# Single edits to a nanobody designed against an ArsR family regulator

The starting design was a 125-residue nanobody modelled against an ArsR family transcriptional regulator from Halobacteriales, possibly a single domain of it.

Target sequence: MCCCTEQTYRDWESQLDDLTPSAKFVYTVLEYEGPLTQKTLAEETRLSQRSVRSALSDLTEAGLVEERIYPADARQRLYALDTE

Starting design: EVQLVESGGGLVEAGGSLRLSCVASGLPRSYHRQAWFRQVPGQEREFVSHINRIVGIPYYADSVKGRFTISRDNAKNAMYLQMNELKPDDTAVYYCAAGRPGRGPLISAEDADFWGQGTQVTVSS

Structure prediction before any mutation:
Amino acid sequence: MCCCTEQTYRDWESQLDDLTPSAKFVYTVLEYEGPLTQKTLAEETRLSQRSVRSALSDLTEAGLVEERIYPADARQRLYALDTE
Amino acid sequence: EVQLVESGGGLVEAGGSLRLSCVASGLPRSYHRQAWFRQVPGQEREFVSHINRIVGIPYYADSVKGRFTISRDNAKNAMYLQMNELKPDDTAVYYCAAGRPGRGPLISAEDADFWGQGTQVTVSS
């Protein structure tokens, strides 16, 4: 019962506060440059591959980024802002 | 149904302050850019300030920089415009607007798909 405080439900907009600075930076690069591969994102952001992968995971879970097949190399994925 | 509802307008003396609010409902998740525009009768809507609701990066027209501050409260899905040091030239109807992702701030009214009803701000000398 220790969780009986004011409603803890958080809508999608509230969950945006959980995005890390790295995720926001990756978002910004995709806004201007996307769609891009994880490798290109690492080059553009100067973040490690691990940090980019984590940022993309967070953005995808938030519904902000979608993953597409990269036609030139099927072992890679393209990431783009989800415009619906 | 998408609704953007402005509030907080009114009459204020020059040098005073007002805080405008824009609460959005039903706004699609793809509408990342939000902005304030203002309009004087007989003129086109003028860009005032922008914020990206995903990353929170603000942008201001030169005429308001240093006097106005845009912010968001994501829990309330609300955007605010704190207007300080108001001048008679700031008198206008203020609109909130929303647009899809783009290359930079939402500066052009033509790029906004959703608009509020507007709230009047009148600054007396």

In sequential numbering, the binder's CDR1 placed Arg29 against target Trp12 and Ser30 against target Thr83 and Glu84, while His32 hydrogen-bonded to target Tyr27. CDR2 lay across the target's helices, and framework residues Asn74 and Asn77 met target Glu13 and Asp17 between them. CDR3 reached target Tyr32 and Leu81.

All structures and binding outcomes were computed rather than measured. Each mutant was compared with the parent sequence, the best design up to that point, and only edits predicted to improve on it were carried forward.

## Asn52 to Ile

With Asn52 to Ile in CDR2, the predicted binding outlook was strongly negative. Asparagine had hydrogen-bonded to target Tyr27, which an isoleucine side chain cannot do. The mutant could not be placed reliably on the target, suggesting that the polar amide mattered.

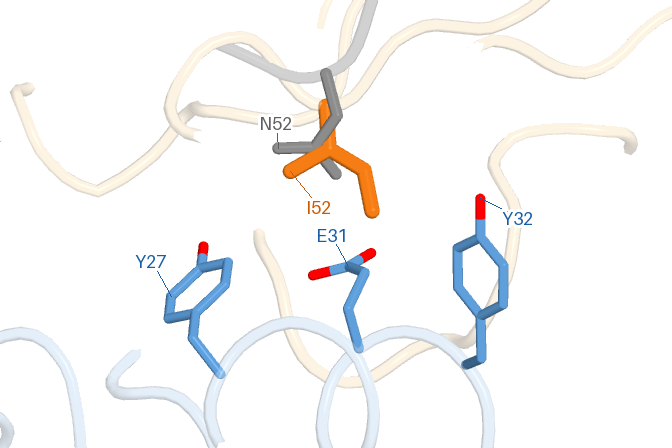
Asn52 to Ile near target Tyr27, Glu31 and Tyr32, with the old side chain gray, the new one orange and target residues blue. Dashes in these pictures mark polar contacts in a single prediction; the text follows the consensus of the predictions, so the two can differ.

## Arg29 to Gly

Arg29 to Gly in CDR1 was predicted to bind far more loosely than the parent sequence. Arginine had rested against target Trp12, and the mutant's position was uncertain. Glycine removes the side chain and frees the backbone, either of which could have unsettled the loop.

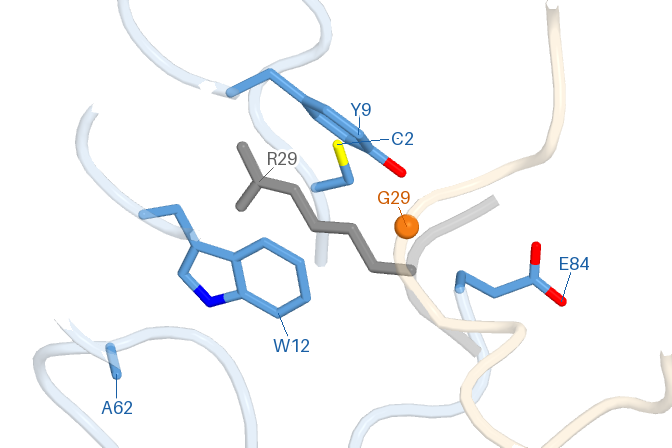
Arg29 to Gly, with target Tyr9, Trp12, Ala62 and Glu84.

## Ile57 to Leu

When Ile57 to Leu was introduced in CDR2, the computed verdict was essentially no change in binding. Both isomers only grazed target Thr28, so moving the branch point probably mattered little. Ile57 was retained.

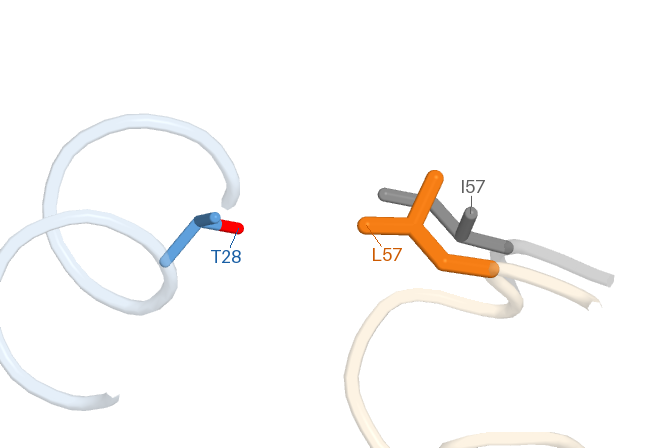
Ile57 to Leu beside target Thr28.

## Gly102 to Lys

For Gly102 to Lys in CDR3, the modelled outlook was much poorer. Both residues made only marginal contact with target Glu31, and lysine formed no salt bridge with it. Elsewhere, binder Ile54 lost its packing against target Trp12. The local contacts did not explain the drop, which may have reflected a shifted pose.

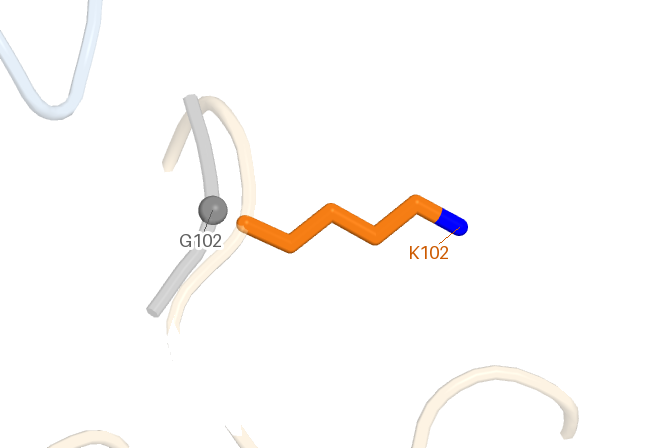
Gly102 to Lys, with the old binder laid onto the new pose and no target residue close enough to draw.

## Arg29 to Trp

Arg29 to Trp was expected to bind much more weakly than the parent sequence. An indole could in principle stack on target Trp12, where arginine had lain, but no dependable pose emerged. Bulk alone apparently could not replace the flexible, charged side chain.

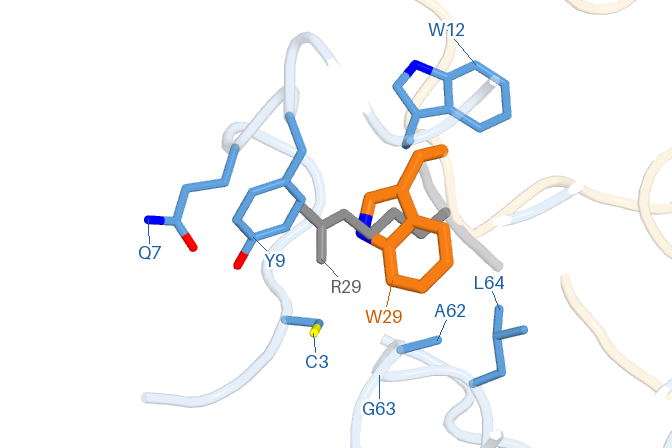
Arg29 to Trp among target Tyr9, Trp12, Ala62 and Leu64.

## Ile54 to Phe

When Ile54 to Phe was made in CDR2, the predicted verdict was severe impairment. Isoleucine had nestled among target Trp12, Leu16, Tyr27 and Leu64, whereas the mutant had no well-defined placement. Phenylalanine is also hydrophobic, so its larger, flat ring was probably the wrong shape for this patch.

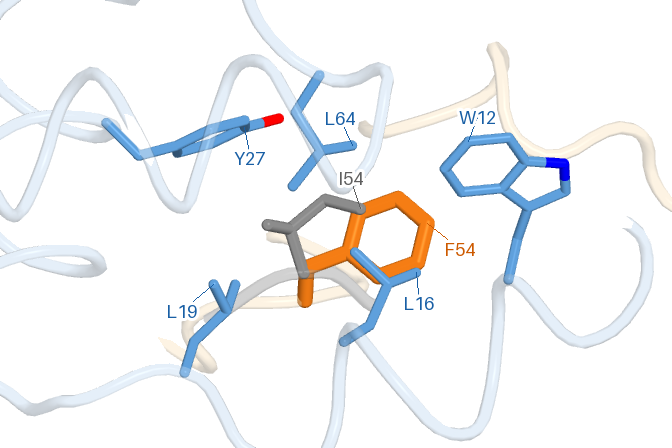
Ile54 to Phe, with target Trp12, Leu16, Leu19, Tyr27 and Leu64.

## Asn52 to Val

Asn52 to Val had a sharply negative computed outlook. Valine is close to asparagine in size but cannot supply its hydrogen bond to target Tyr27, and the modelled complex was unreliable. Together with the isoleucine mutant, this pointed to lost polarity or poorly tolerated β-branching.

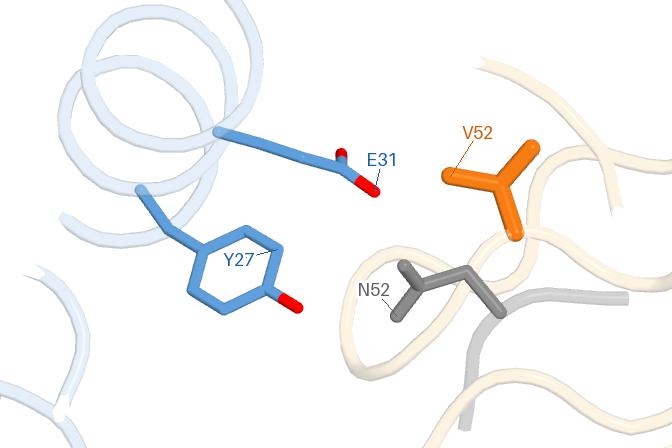
Asn52 to Val, laid onto the earlier design's pose, with target Tyr27 and Glu31.

## Arg29 to Asn

Arg29 to Asn was modelled as a far looser binder than the parent sequence. Asparagine still lay against target Trp12, so the contacts alone did not account for the loss. Arginine's reach or its positive charge, which can interact favorably with an aromatic ring, may have been needed.

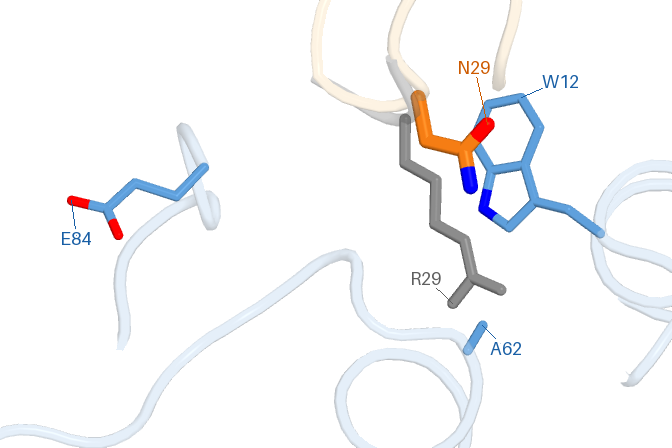
Arg29 to Asn near target Trp12, Ala62 and Glu84.

## Val55 to Thr

When Val55 to Thr was introduced in CDR2, the predicted verdict was improved binding. Valine had contacted target Lys24 and Tyr27, and threonine kept only Tyr27 in this model. Threonine preserves the branched shape while exchanging a methyl for a hydroxyl, which may have suited these partly polar surroundings, although it made no hydrogen bond to the target. This mutant became the parent sequence.

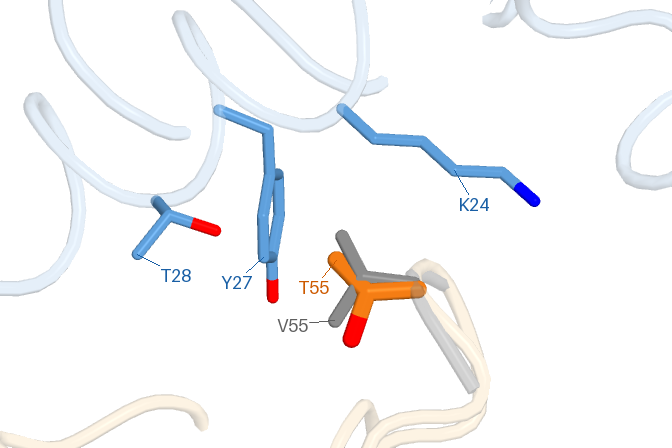
Val55 to Thr beside target Lys24, Tyr27 and Thr28.

## Ser30 to Arg

For Ser30 to Arg in CDR1, the predicted outlook was negative. Arginine kept serine's contacts with target Thr83 and Glu84 and added a hydrogen bond to the Glu84 backbone. Binder Asn52 gained a hydrogen bond to target Glu31, while binder Asn74 lost its packing against target Asp17. The longer side chain may have shifted the binder at a cost the new bonds did not repay.

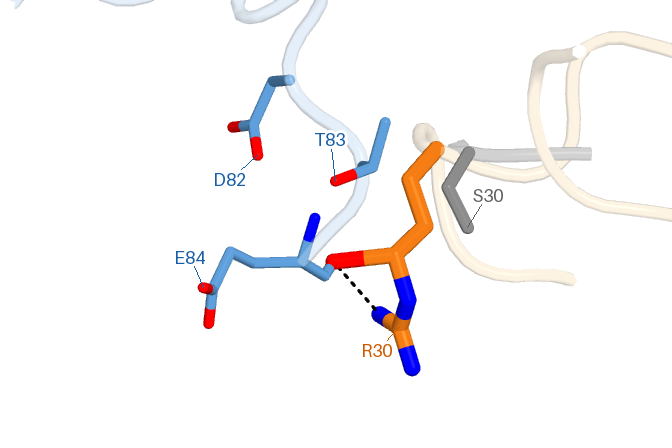
Ser30 to Arg, with target Asp82, Thr83 and Glu84.

## Arg53 to Phe

Arg53 to Phe in CDR2 was predicted to bind far less tightly than the parent sequence. There, arginine had leaned on target Trp12 and formed a salt bridge with target Glu13. The mutant found no convincing pose, plausibly because a neutral ring could not replace that charge pairing.

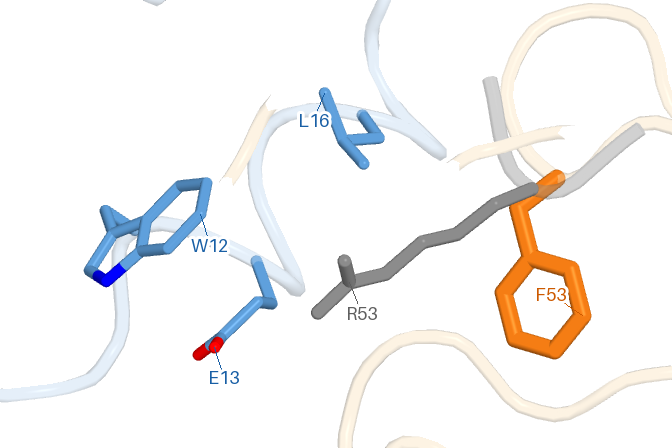
Arg53 to Phe near target Trp12, Glu13 and Leu16.

## Arg29 to Ser

With Arg29 to Ser in place, the computed verdict was a large impairment. The binder's orientation became uncertain, and serine, short and uncharged, was probably unable to engage target Trp12 as arginine had.

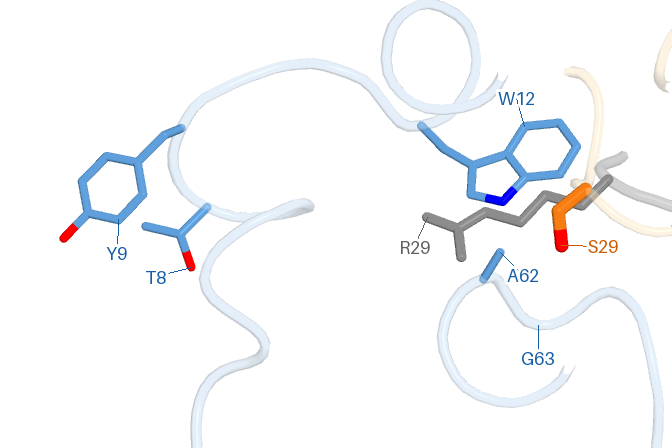
Arg29 to Ser, with target Thr8, Tyr9, Trp12 and Ala62.

## Arg29 to Tyr

Arg29 to Tyr gave a very unfavorable predicted outlook. No trustworthy pose showed whether tyrosine could take over the contact with target Trp12. With small, polar and aromatic replacements all faring badly, the position appeared to depend on arginine's combination of length and charge.

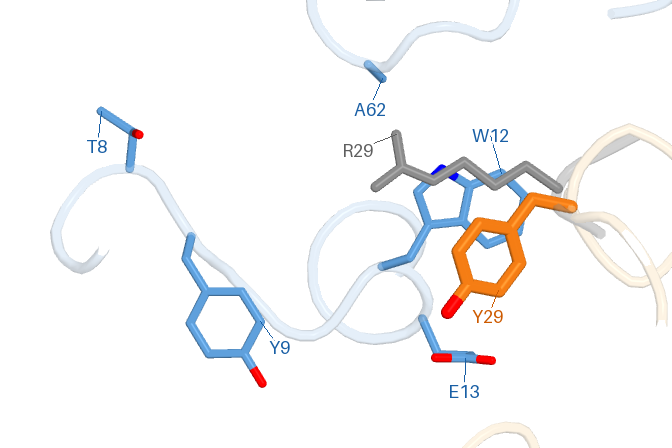
Arg29 to Tyr among target Tyr9, Trp12, Glu13 and Ala62.

## Arg103 to Ser

Arg103 to Ser in CDR3 was expected to bind on par with the parent sequence. Arginine had lain against target Tyr32, whereas serine merely brushed target Glu31 and Tyr32. Binder Arg53 also lost its packing with target Trp12. Neither lost contact seemed essential, but the edit was not kept.

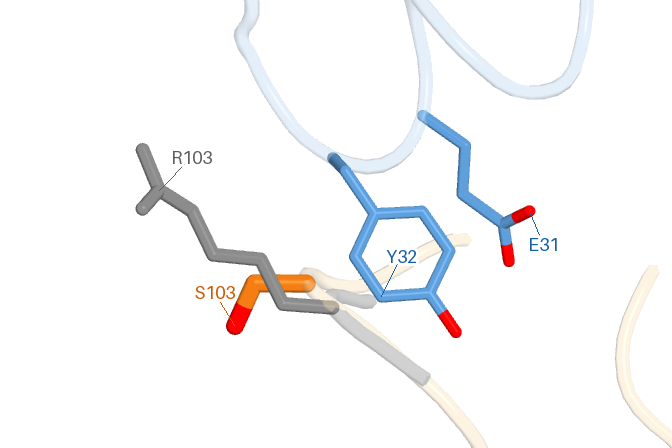
Arg103 to Ser beside target Glu31 and Tyr32.

## Ser30 to Phe

When Ser30 to Phe was made, the modelled verdict was impaired binding. The ring retained serine's contacts with target Thr83 and Glu84, and binder Asn52 again gained a hydrogen bond to target Glu31. The resemblance to the arginine mutant suggested that bulk here altered how the binder sat.

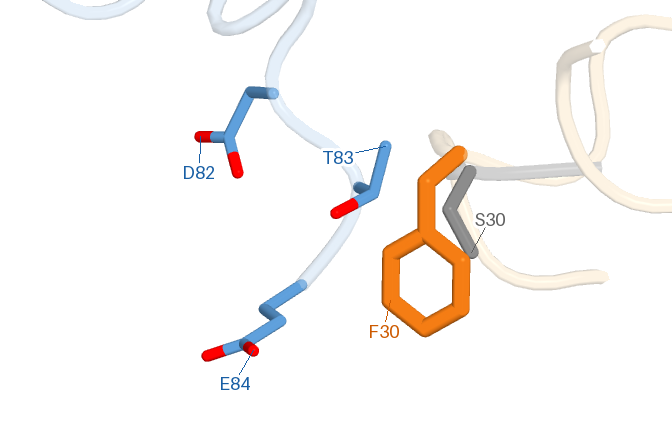
Ser30 to Phe near target Asp82, Thr83 and Glu84.

## Gly102 to Tyr

For Gly102 to Tyr, the predicted outlook was neutral, and glycine stayed. Like glycine, tyrosine scarcely reached target Glu31. Because a large ring was tolerated, the earlier penalty for lysine probably arose from something other than size, perhaps its charge.

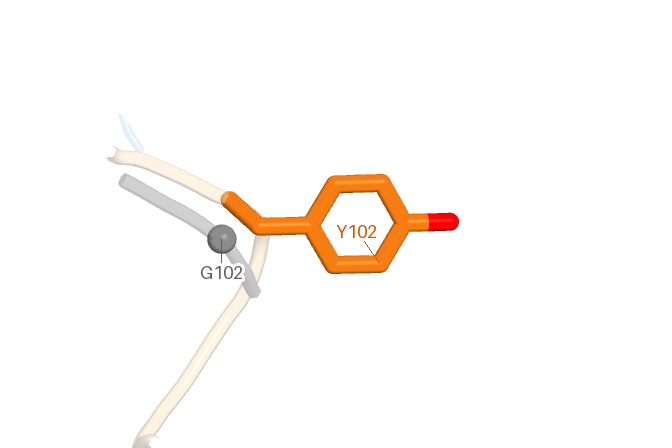
Gly102 to Tyr, with no target residue close enough to draw.

## Pro101 to Val

Pro101 to Val in CDR3 was predicted to bind more tightly than the parent sequence. In that parent, proline had contacted target Thr83, while valine reached both Leu81 and Thr83. The backbone of binder Gly104 also gained a hydrogen bond to target Glu31. Valine probably offered a good hydrophobic match to the leucine, and removing proline's ring may have let the loop settle. The edit joined Thr55 in the parent sequence.

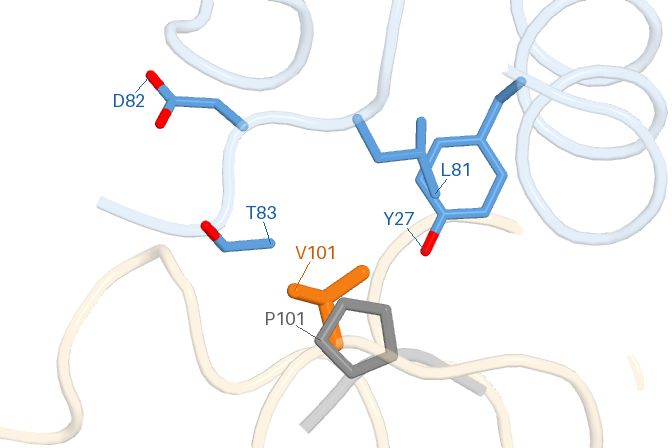
Pro101 to Val, with target Tyr27, Leu81, Asp82 and Thr83.

## Ser30 to Gly

When Ser30 to Gly was introduced, the computed verdict was much weaker binding. Serine had sat against target Thr83 and Glu84, and without it the binder could not be positioned with confidence. Lost side-chain contact or added flexibility in CDR1 may have been responsible.

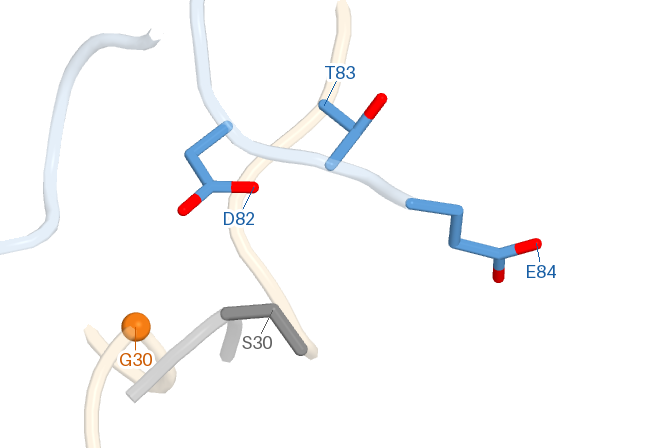
Ser30 to Gly beside target Asp82, Thr83 and Glu84.

## The design with Val55 to Thr and Pro101 to Val

The best design carried Val55 to Thr and Pro101 to Val. It had a confidently modelled interface and was predicted to bind far better than the starting design.

Final sequence: EVQLVESGGGLVEAGGSLRLSCVASGLPRSYHRQAWFRQVPGQEREFVSHINRITGIPYYADSVKGRFTISRDNAKNAMYLQMNELKPDDTAVYYCAAGRVGRGPLISAEDADFWGQGTQVTVSS

In this complex, binder Thr55 contacted target Lys24 as well as Tyr27. Binder Arg100 hydrogen-bonded to the backbone of target Thr83, and framework Asn74 and Asn77 to target Asp17 and Glu13, respectively.

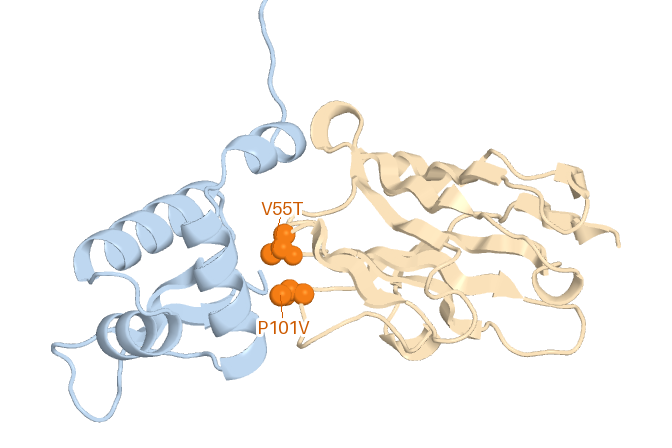
The whole final complex, with the target pale blue, the binder pale orange and side chains that differ from the start as orange spheres.

## What the predictions favored

The predictions favored an interface built around target Trp12 and Tyr27. On the binder, this meant arginine at 29 against Trp12, arginine at 53 paired with target Glu13, and aliphatic isoleucine at 54 in the hydrophobic patch. Binder His32, never edited, kept its hydrogen bond to Tyr27. Asparagine was preferred at 52, although its initial bond to Tyr27 was absent from the final model. Compact side chains did best around this core: serine at 30, polar threonine at 55 and hydrophobic valine at 101.

Binder positions 57, 102 and 103 accepted leucine, tyrosine and serine, respectively, without predicted gain. The predictions argued against replacing Arg29, and against branched hydrophobic residues at 52, phenylalanine at 53 or 54, lysine at 102, and either glycine or a bulky side chain at 30.